# Swapping side chains on a minibinder against a Brassicales C2 domain protein

The target is a C2 domain-containing protein from Brassicales, possibly just one domain of it: MEDLVGLLRIRVKRGMNLVSRDSQSSDPFVVVTMGSQTLKTHRVENNCNPEWNDELTLAFNDHNQPVILEVYDKDTFTSHDKMGDAEIDIRPFLEIQAMGLQDLPDGTEVKRVKPSTDNCLAQESRIAFSNGKIVQDMVLKLRNVESGDVEIQIEWISVP

The starting design is a 68-residue minibinder with three helices: ELSLWRLVFLMRGARSAEDAERYYEEARRRLAEKLRATGDKIDKKIQRAMFKSLRRLFEERMEEIRRQ

The predicted pose of the binder on its target:
């Protein structure tokens, strides 16, 4: 509590072209970790293009801890059910959020972040002003798997 | 080696005018450096808005310090 800087809200929108682990389709869910925090979405049955639309909220304390997204089949956290993973690079988002931008038209694009070897972006990621706040839309290319992307949106929630 | 976001955080929480100004000047230099590196990726109007907002945050903290 005393080290809390703010809240990082991650909306886990959907998966796209997720792998299947057997002859039947997968029942995927997403796990997001940051330090000791672990949050997960609900499971979407029998679907390799699931729409989760869950919001996961992390307490941010600036201890330089990576934000990791993993996709699993069914209810296990074991590696034999893993359908890929990615790191969510929040650094560009935090830099823009820190500027305290105000009074921009809704939809104003502030910055685009390009895919690179240092991030897990599948395509250019947009940081924009929406409804009085900064949001970032990302499509993450999953690692350690033959296919699969996950679409998310991140935003900041200030604490008084 | 502090990140830009950390510099702004420290500026906004600084207890003395001297510390607030030091963090502000460093944050301003770091922002200019980052914008130069990104080139045409950020609209010039948005770049100006960033500098204006950074200065506003600094002036708000300076006023809070004067009111102590």
């Amino acid at each position: 509590m005393e080290d809390l800087v703010g809240l990082l809200r991650i909306r886990v929108k959907r998966g796209m072209n997720l792998v299947s682990r057997d002859s039947q389709s997968s029942d995927p869910f997403v796990v997001v970790t940051m330090g000791s925090q672990t949050l997960k979405t609900h499971r979407v049955e029998n679907n390799c293009n699931p729409e989760w639309n869950d919001e996961l909220t992390l307490a941010f304390n600036d201890h330089n801890q990576p934000v990791i997204l993993e996709v699993y089949d069914k209810d296990t956290f074991t590696s034999h059910d893993k359908m890929g993973d990615a790191e969510i690079d929040i650094r560009p988002f935090l830099e823009i959020q820190a500027m305290g931008l105000q009074d921009l038209p809704d939809g104003t694009e502030v910055k685009r972040v390009k895919p690179s070897t240092d991030n897990c972006l599948a395509q250019e990621s947009r940081i924009a002003f929406s409804n009085g706040k900064i949001v970032q839309d990302m499509v993450l290319k999953l690692r350690n798997v033959e296919s699969g992307d996950v679409e998310i949106q991140i935003e900041w929630i200030s604490v008084p | 080696e502090l990140s830009l976001w950390r510099l702004v955080f420290l500026m906004r929480g600084a207890r003395s005018a001297e510390d607030a100004e030091r963090y502000y000047e460093e944050a301003r230099r770091r922002l200019a450096e980052k914008l130069r590196a990104t080139g045409d990726k950020i609209d010039k109007k948005i770049q100006r808005a960033m500098f204006k907002s950074l200065r506003r945050l600094f002036e708000e903290r300076m006023e809070e310090i004067r009111r102590q």

The site centers on a target helix carrying L94, E95, A98 and M99, and the following loop from G100 to L104. Beside it lies a patch formed by target V5, F60 and D62. Binder helix 1 spans that patch and the target helix, helix 2 reaches target E95 and M99, and helix 3 follows the loop.

All structures and binding outcomes here are computed, and none has been checked by experiment. Each variant is made from, and compared with, the best design so far, called the template. Residues belong to the binder unless marked as the target's.

## L57Q

L57, on helix 3, only grazes target A98 and M99. The swap to glutamine is predicted to be harmless, with no clear benefit, and is not kept. Q57 hydrogen bonds to the backbone of both residues, but that gain may just offset the cost of stripping water from its amide.

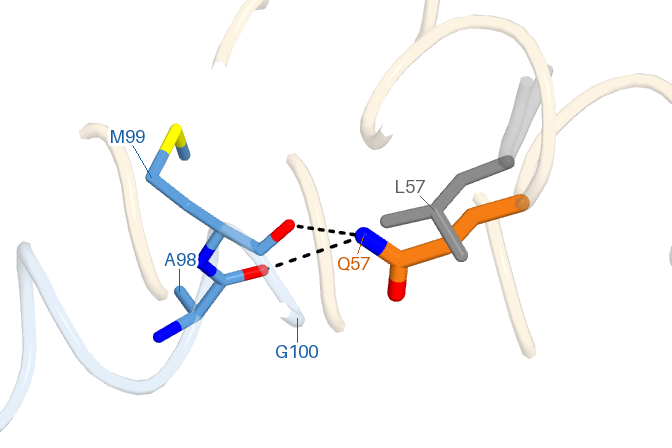
L57Q beside target A98, M99 and G100, with the old side chain gray, the new one orange and target residues blue. Only one of the repeated predictions is pictured each time, with dashes for its possible hydrogen bonds; the text goes by what most predictions agree on, which may be fewer bonds.

## K34Y, K41V and S53K

K34 on helix 2 forms a salt bridge with target E95, loop residue K41 has no lasting contact, and S53 on helix 3 hydrogen bonds to the backbone of target M99 and G100. Predicted affinity falls sharply, so the template stays. The variant cannot be placed reliably on the target. Tyrosine cannot keep the salt bridge, and lysine at 53 may crowd the target loop, so either could be responsible.

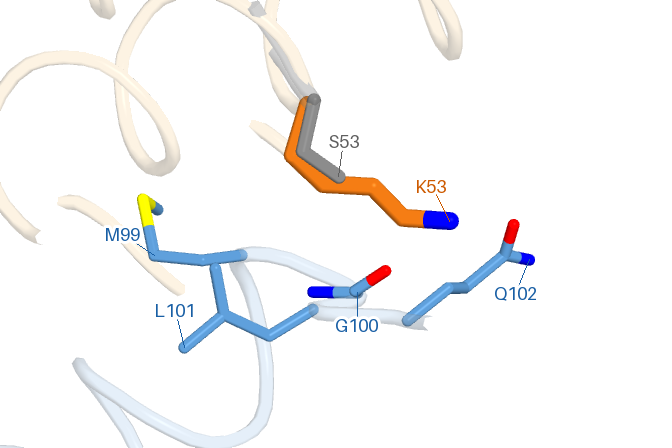
S53K laid onto the earlier design's pose, with target M99, G100, L101 and Q102.

## L4I and G39E

L4 on helix 1 rests against target M99, while G39 sits in a loop without a steady partner. Predicted affinity is essentially unchanged, and neither swap is adopted. I4 brushes target E95 and M99, and E39 just reaches target K114. Both positions seem peripheral enough to tolerate these changes.

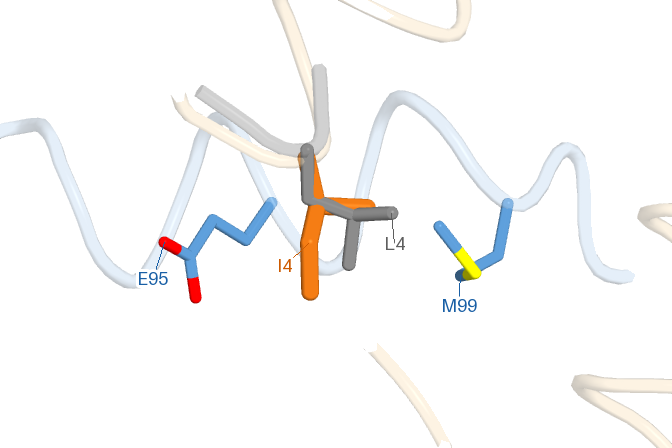
L4I next to target E95 and M99.

## I42L

Loop residue I42 makes glancing contact with target V110. The leucine variant is a poorer predicted binder and is dropped. L42 touches the same residue just as lightly, so the contacts do not explain the loss.

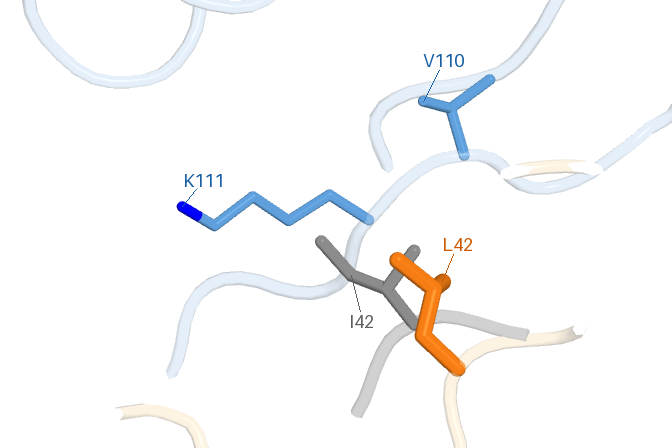
I42L with target V110 and K111.

## W5I

W5 on helix 1 spreads across target V5, F60, D62 and L94. Isoleucine here is predicted to destabilize the complex, and the template keeps its tryptophan. No dependable binding pose emerges. A short, branched side chain probably cannot cover the surface that the broad aromatic ring does.

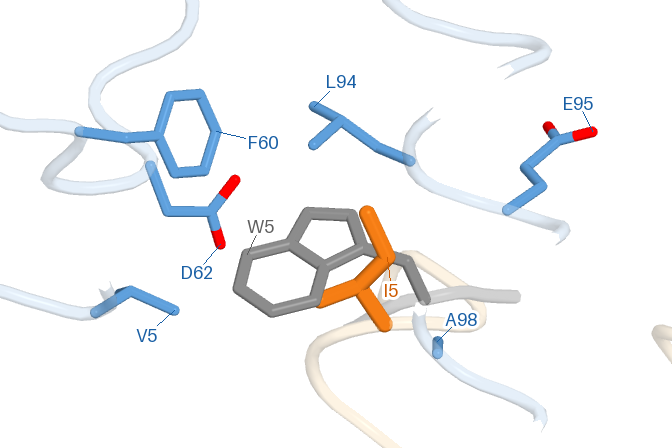
W5I among target V5, F60, D62, L94, E95 and A98.

## R6L, A49L and L57I

R6 on helix 1 makes a salt bridge to target D62. On helix 3, A49 grazes target L101, and L57 grazes target A98 and M99. Together the swaps are predicted to be very harmful, and all are discarded. The binder's placement becomes uncertain. A lost charge pair or crowding at 49 could contribute, but the effects cannot be separated.

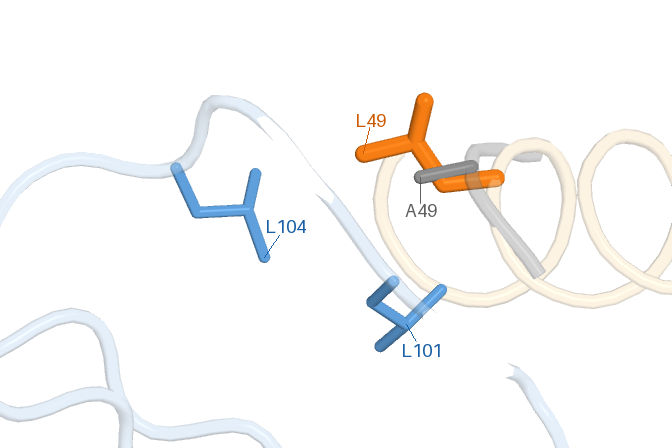
A49L near target L101 and L104.

## S53E and L57M

S53 hydrogen bonds to the target backbone at M99 and G100, and L57, one turn along, lightly meets target A98 and M99. This variant is a much poorer predicted binder and is set aside. It has no trustworthy pose to inspect. As with lysine, a long charged residue at 53 may fit badly so close to the target backbone, though L57M could share the blame.

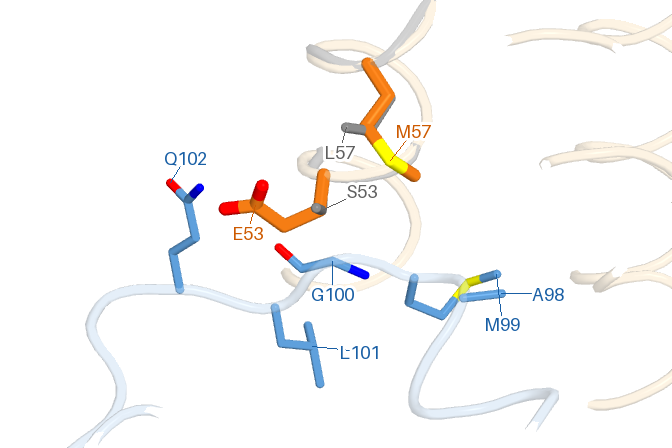
S53E and L57M laid onto the earlier design's pose, alongside target residues A98 to Q102.

## I42T

This swap replaces loop residue I42, which skims target V110, with threonine. Predicted affinity rises, and I42T enters the template. T42 keeps the same faint contact, so the interface offers no clear explanation. Threonine retains the beta branching that leucine lacks and is smaller and more polar than isoleucine, which might suit this loop.

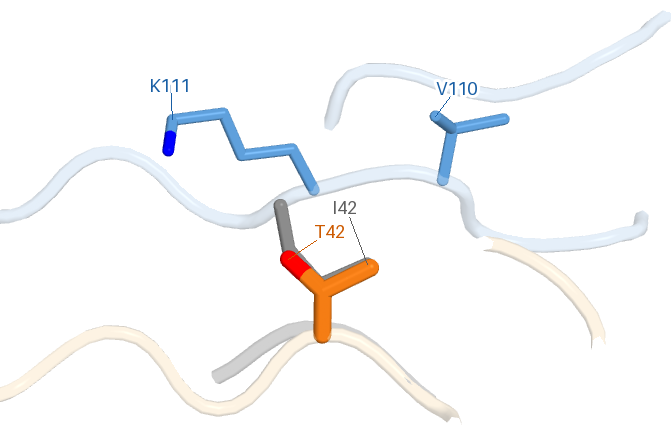
I42T with target V110 and K111.

## A27L, S53G and L57Q

A27 on helix 2 has no regular target contact. S53 hydrogen bonds to the backbone of target M99 and G100, and L57 brushes target A98, M99 and G100. The combination is predicted to stabilize the complex, and all three swaps are carried forward.

L27 stays out of the interface, G53 only skims the target, and Q57 hydrogen bonds to the backbone of target A98. Elsewhere, A49 settles against target L104, M50 against target L101 and L54 against target M99, while K34 loses its packing with target E95. Removing the side chain at 53 may let helix 3 sit closer, which would also fit the losses seen with lysine and glutamate. L57Q alone was neutral earlier, but neither S53G nor A27L is tested separately.

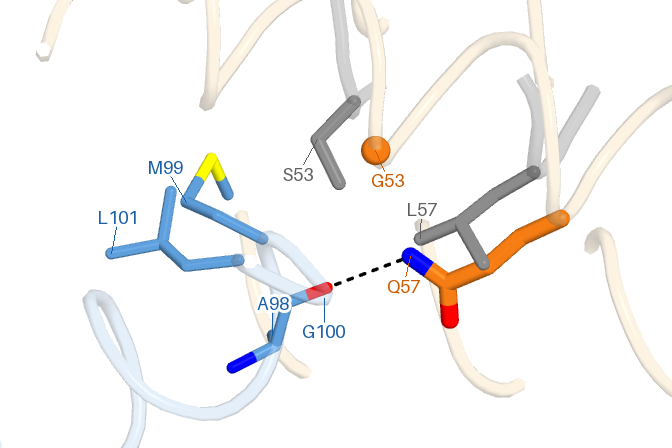
S53G and L57Q beside target A98, M99, G100 and L101.

## R6T, G53W and L54K

R6 lies against target D62 in a salt bridge, G53 just meets target M99 and G100, and L54 leans on target M99. With these swaps predicted affinity falls steeply, and the template stands. The model finds no convincing arrangement for the complex. Each swap is a plausible cause: threonine removes a charge pair, tryptophan adds bulk by the target loop, and lysine puts a charge into a hydrophobic contact.

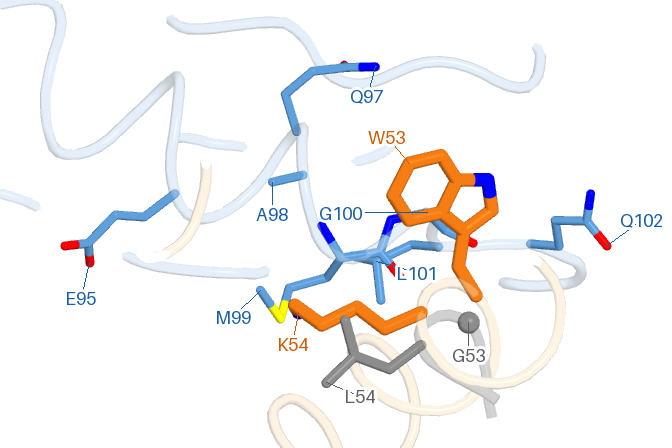
G53W and L54K laid onto the earlier design's pose, with target E95 and Q97 to Q102.

## L10W and A49K

L10 on helix 1 has no consistent target partner, and A49 sits against target L104. The pair is predicted to be harmful and is not retained. W10 remains off the interface, while K49 keeps the old contact and adds a hydrogen bond to the backbone of target D103. Those contacts do not account for the loss. Restraining a flexible lysine may be costly, or tryptophan may disturb the binder's own fold.

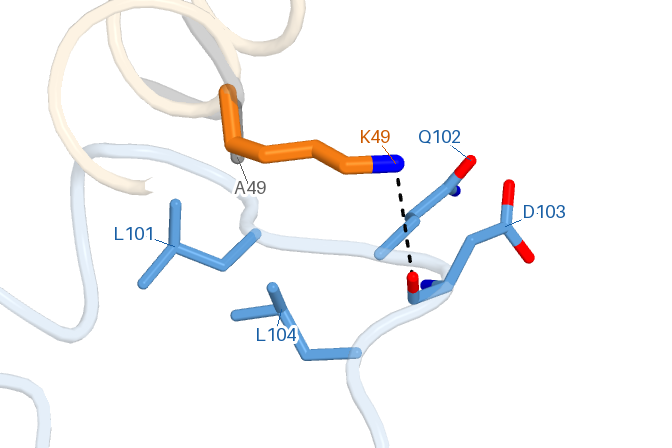
A49K along target L101, Q102, D103 and L104.

## W5Y and G39E

In the current template W5 covers target F60, D62 and L94, and G39 makes no steady contact. The result is a better predicted binder, so both swaps join the template. Y5 lies against target F60, L94 and A98, E39 has no stable partner, and K34 regains its packing with target E95.

Unlike isoleucine, tyrosine preserves a flat aromatic face for this patch. It looks the likelier contributor, given its contacts and the earlier neutral variant containing G39E, but no variant isolates it.

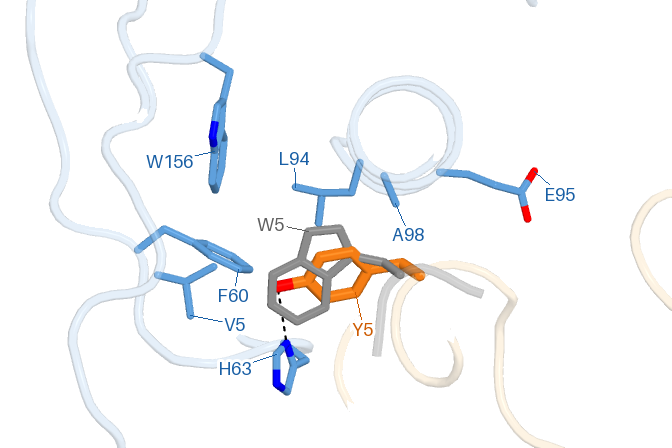
W5Y among target V5, F60, H63, L94, E95, A98 and W156.

## V8N

V8 on helix 1 presses against target A98. Asparagine is predicted to destabilize the complex, so valine stays. N8 keeps the contact and adds a hydrogen bond to that residue's backbone, but K34 loses its packing with target E95. The new bond probably does not repay burying a polar amide in a nonpolar spot.

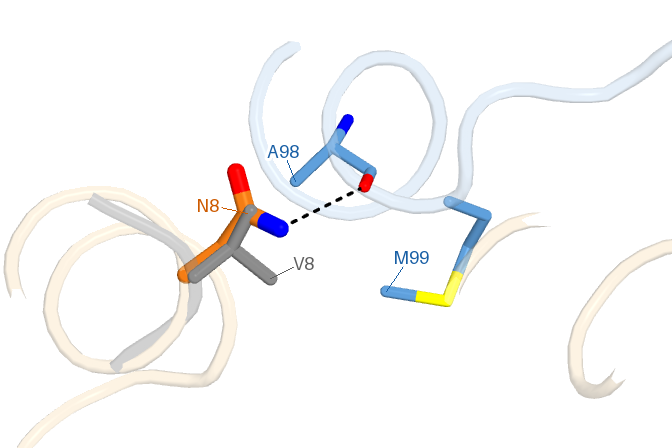
V8N beside target A98 and M99.

## L54I

L54 on helix 3 contacts target M99. Predicted affinity holds about level with isoleucine, and the template is unchanged. I54 meets the same methionine, and Y5 picks up a contact with target D62. Either isomer apparently supplies enough hydrophobic surface.

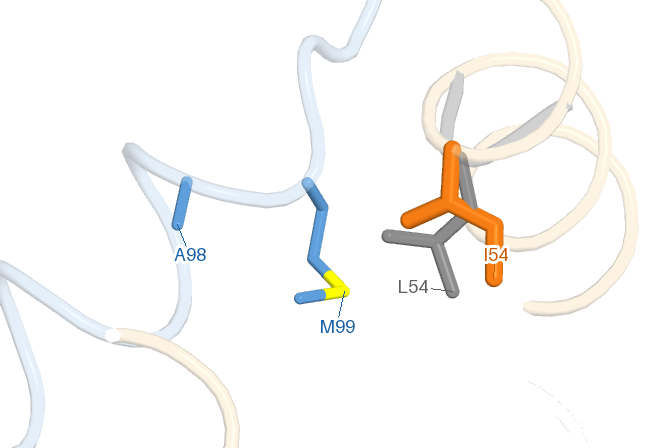
L54I next to target A98 and M99.

## R6I, F9Q and K34I

R6 has no persistent contact in this template, F9 on helix 1 rests on target V5, and K34 lies along target E95 in a salt bridge. These swaps give a far poorer predicted binder and are rejected. I6 merely grazes target D62, Q9 hardly reaches target V5, and I34 loses hold of the target. Giving up a hydrophobic contact and a charge pair at once likely explains the drop.

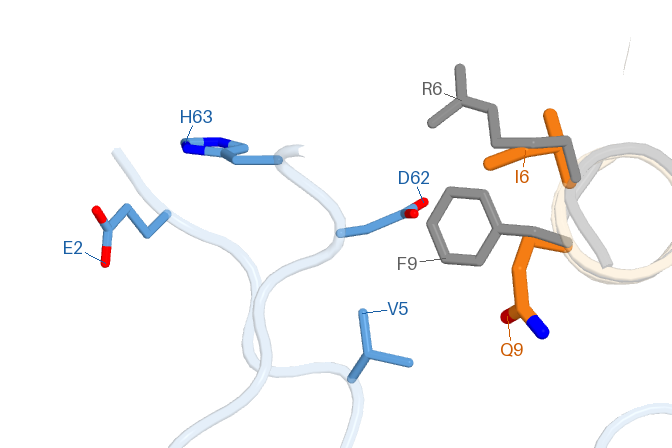
F9Q and R6I with target E2, V5, D62 and H63.

## F9Y, M50L and L54I

F9 contacts target V5, M50 lies across target M99 and L101, and L54 also meets target M99. Predicted affinity falls, and none of the swaps is kept. All those contacts survive, I54 adds a backbone-to-backbone hydrogen bond with target M99, and Y5 gains target D62, so the contacts leave the loss unexplained. Since L54I alone is neutral, suspicion falls on the added hydroxyl at 9 or the branched shape at 50.

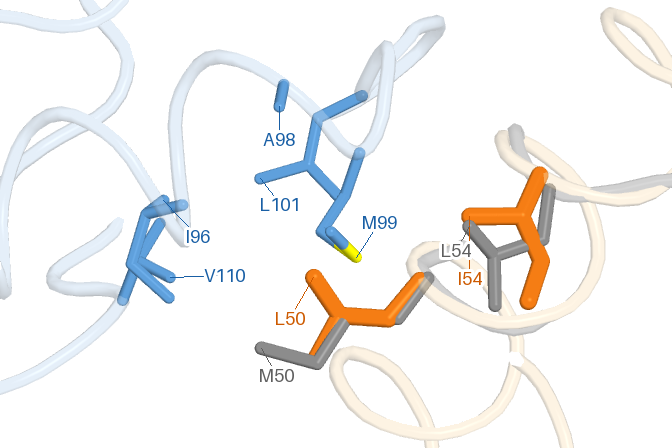
M50L and L54I near target I96, A98, M99, L101 and V110.

## K34G and L54E

K34 pairs with target E95, and L54 sits against target M99. The two swaps are predicted to destabilize the complex severely, leaving the template as it is. G34 has no steady contact, while E54 still lies on the methionine. Likely costs include the missing salt bridge, a carboxylate against a nonpolar side chain, and a glycine that loosens helix 2.

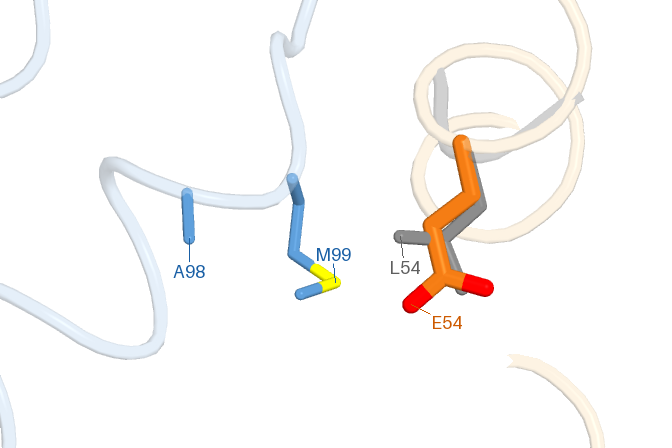
L54E beside target A98 and M99.

## I46M and A49Q

On helix 3, I46 rests against the target strand at T108 and V110, and A49 against target L104. This pair is predicted to be harmful and is left out. M46 now contacts target L101, L104 and V110, Q49 stays on target L104, and M50 loses target L101. The longer side chains may compete for space along the loop and displace M50.

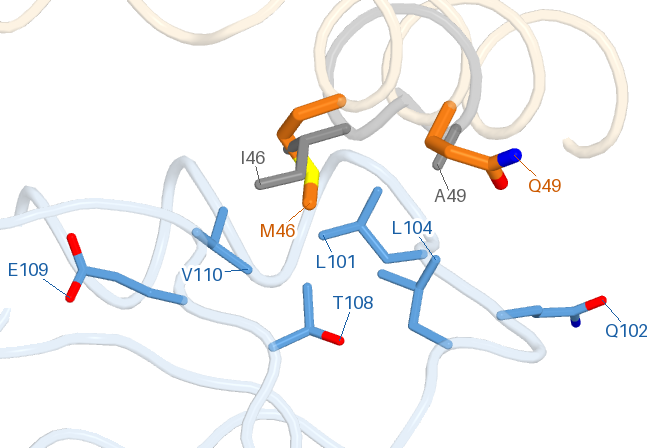
I46M and A49Q with target L101, Q102, L104, T108, E109 and V110.

## The best design and what the predictions favor

The overall best is the template reached with W5Y and G39E, which also carries A27L, I42T, S53G and L57Q. It is a far better predicted binder than the start, and its interface is modelled with confidence.

Its sequence is: ELSLYRLVFLMRGARSAEDAERYYEELRRRLAEKLRATEDKTDKKIQRAMFKGLRRQFEERMEEIRRQ

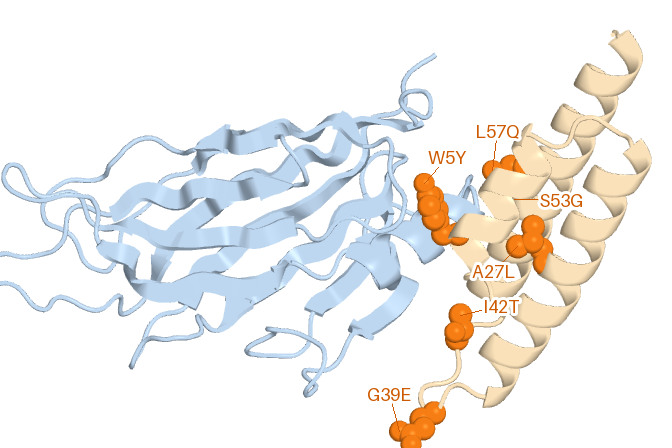
The whole final complex, with the target pale blue, the binder pale orange and side chains that differ from the start as orange spheres.

On helix 1, the predictions favor an aromatic residue at 5 against target F60, L94 and A98, supported by a small hydrophobic residue at 8 and probably phenylalanine at 9. They also favor keeping K34 paired with target E95, which L4 contacts too. Every variant replacing that lysine is a much poorer predicted binder, although each carries other swaps.

Target M99 appears to want hydrophobic neighbors, supplied by L31, M50 and either leucine or isoleucine at 54. Further along, K45 lies against target L104 and P105, I46 against target T108 and V110, and A49 against target L104. R56 and Q57 provide hydrogen bonds to the target backbone at G100 and A98, respectively. Small residues are favored where helix 3 approaches the target loop, with alanine at 49 and glycine at 53, and threonine is the best of those tried at 42.

The predictions argue against a polar residue at 8 or losing the ring at 5 and, on evidence from combined swaps, against bulk at 49 or 53 and charge at 54. Extra hydrogen bonds do not reliably raise predicted affinity here, so preserve the close hydrophobic fit first.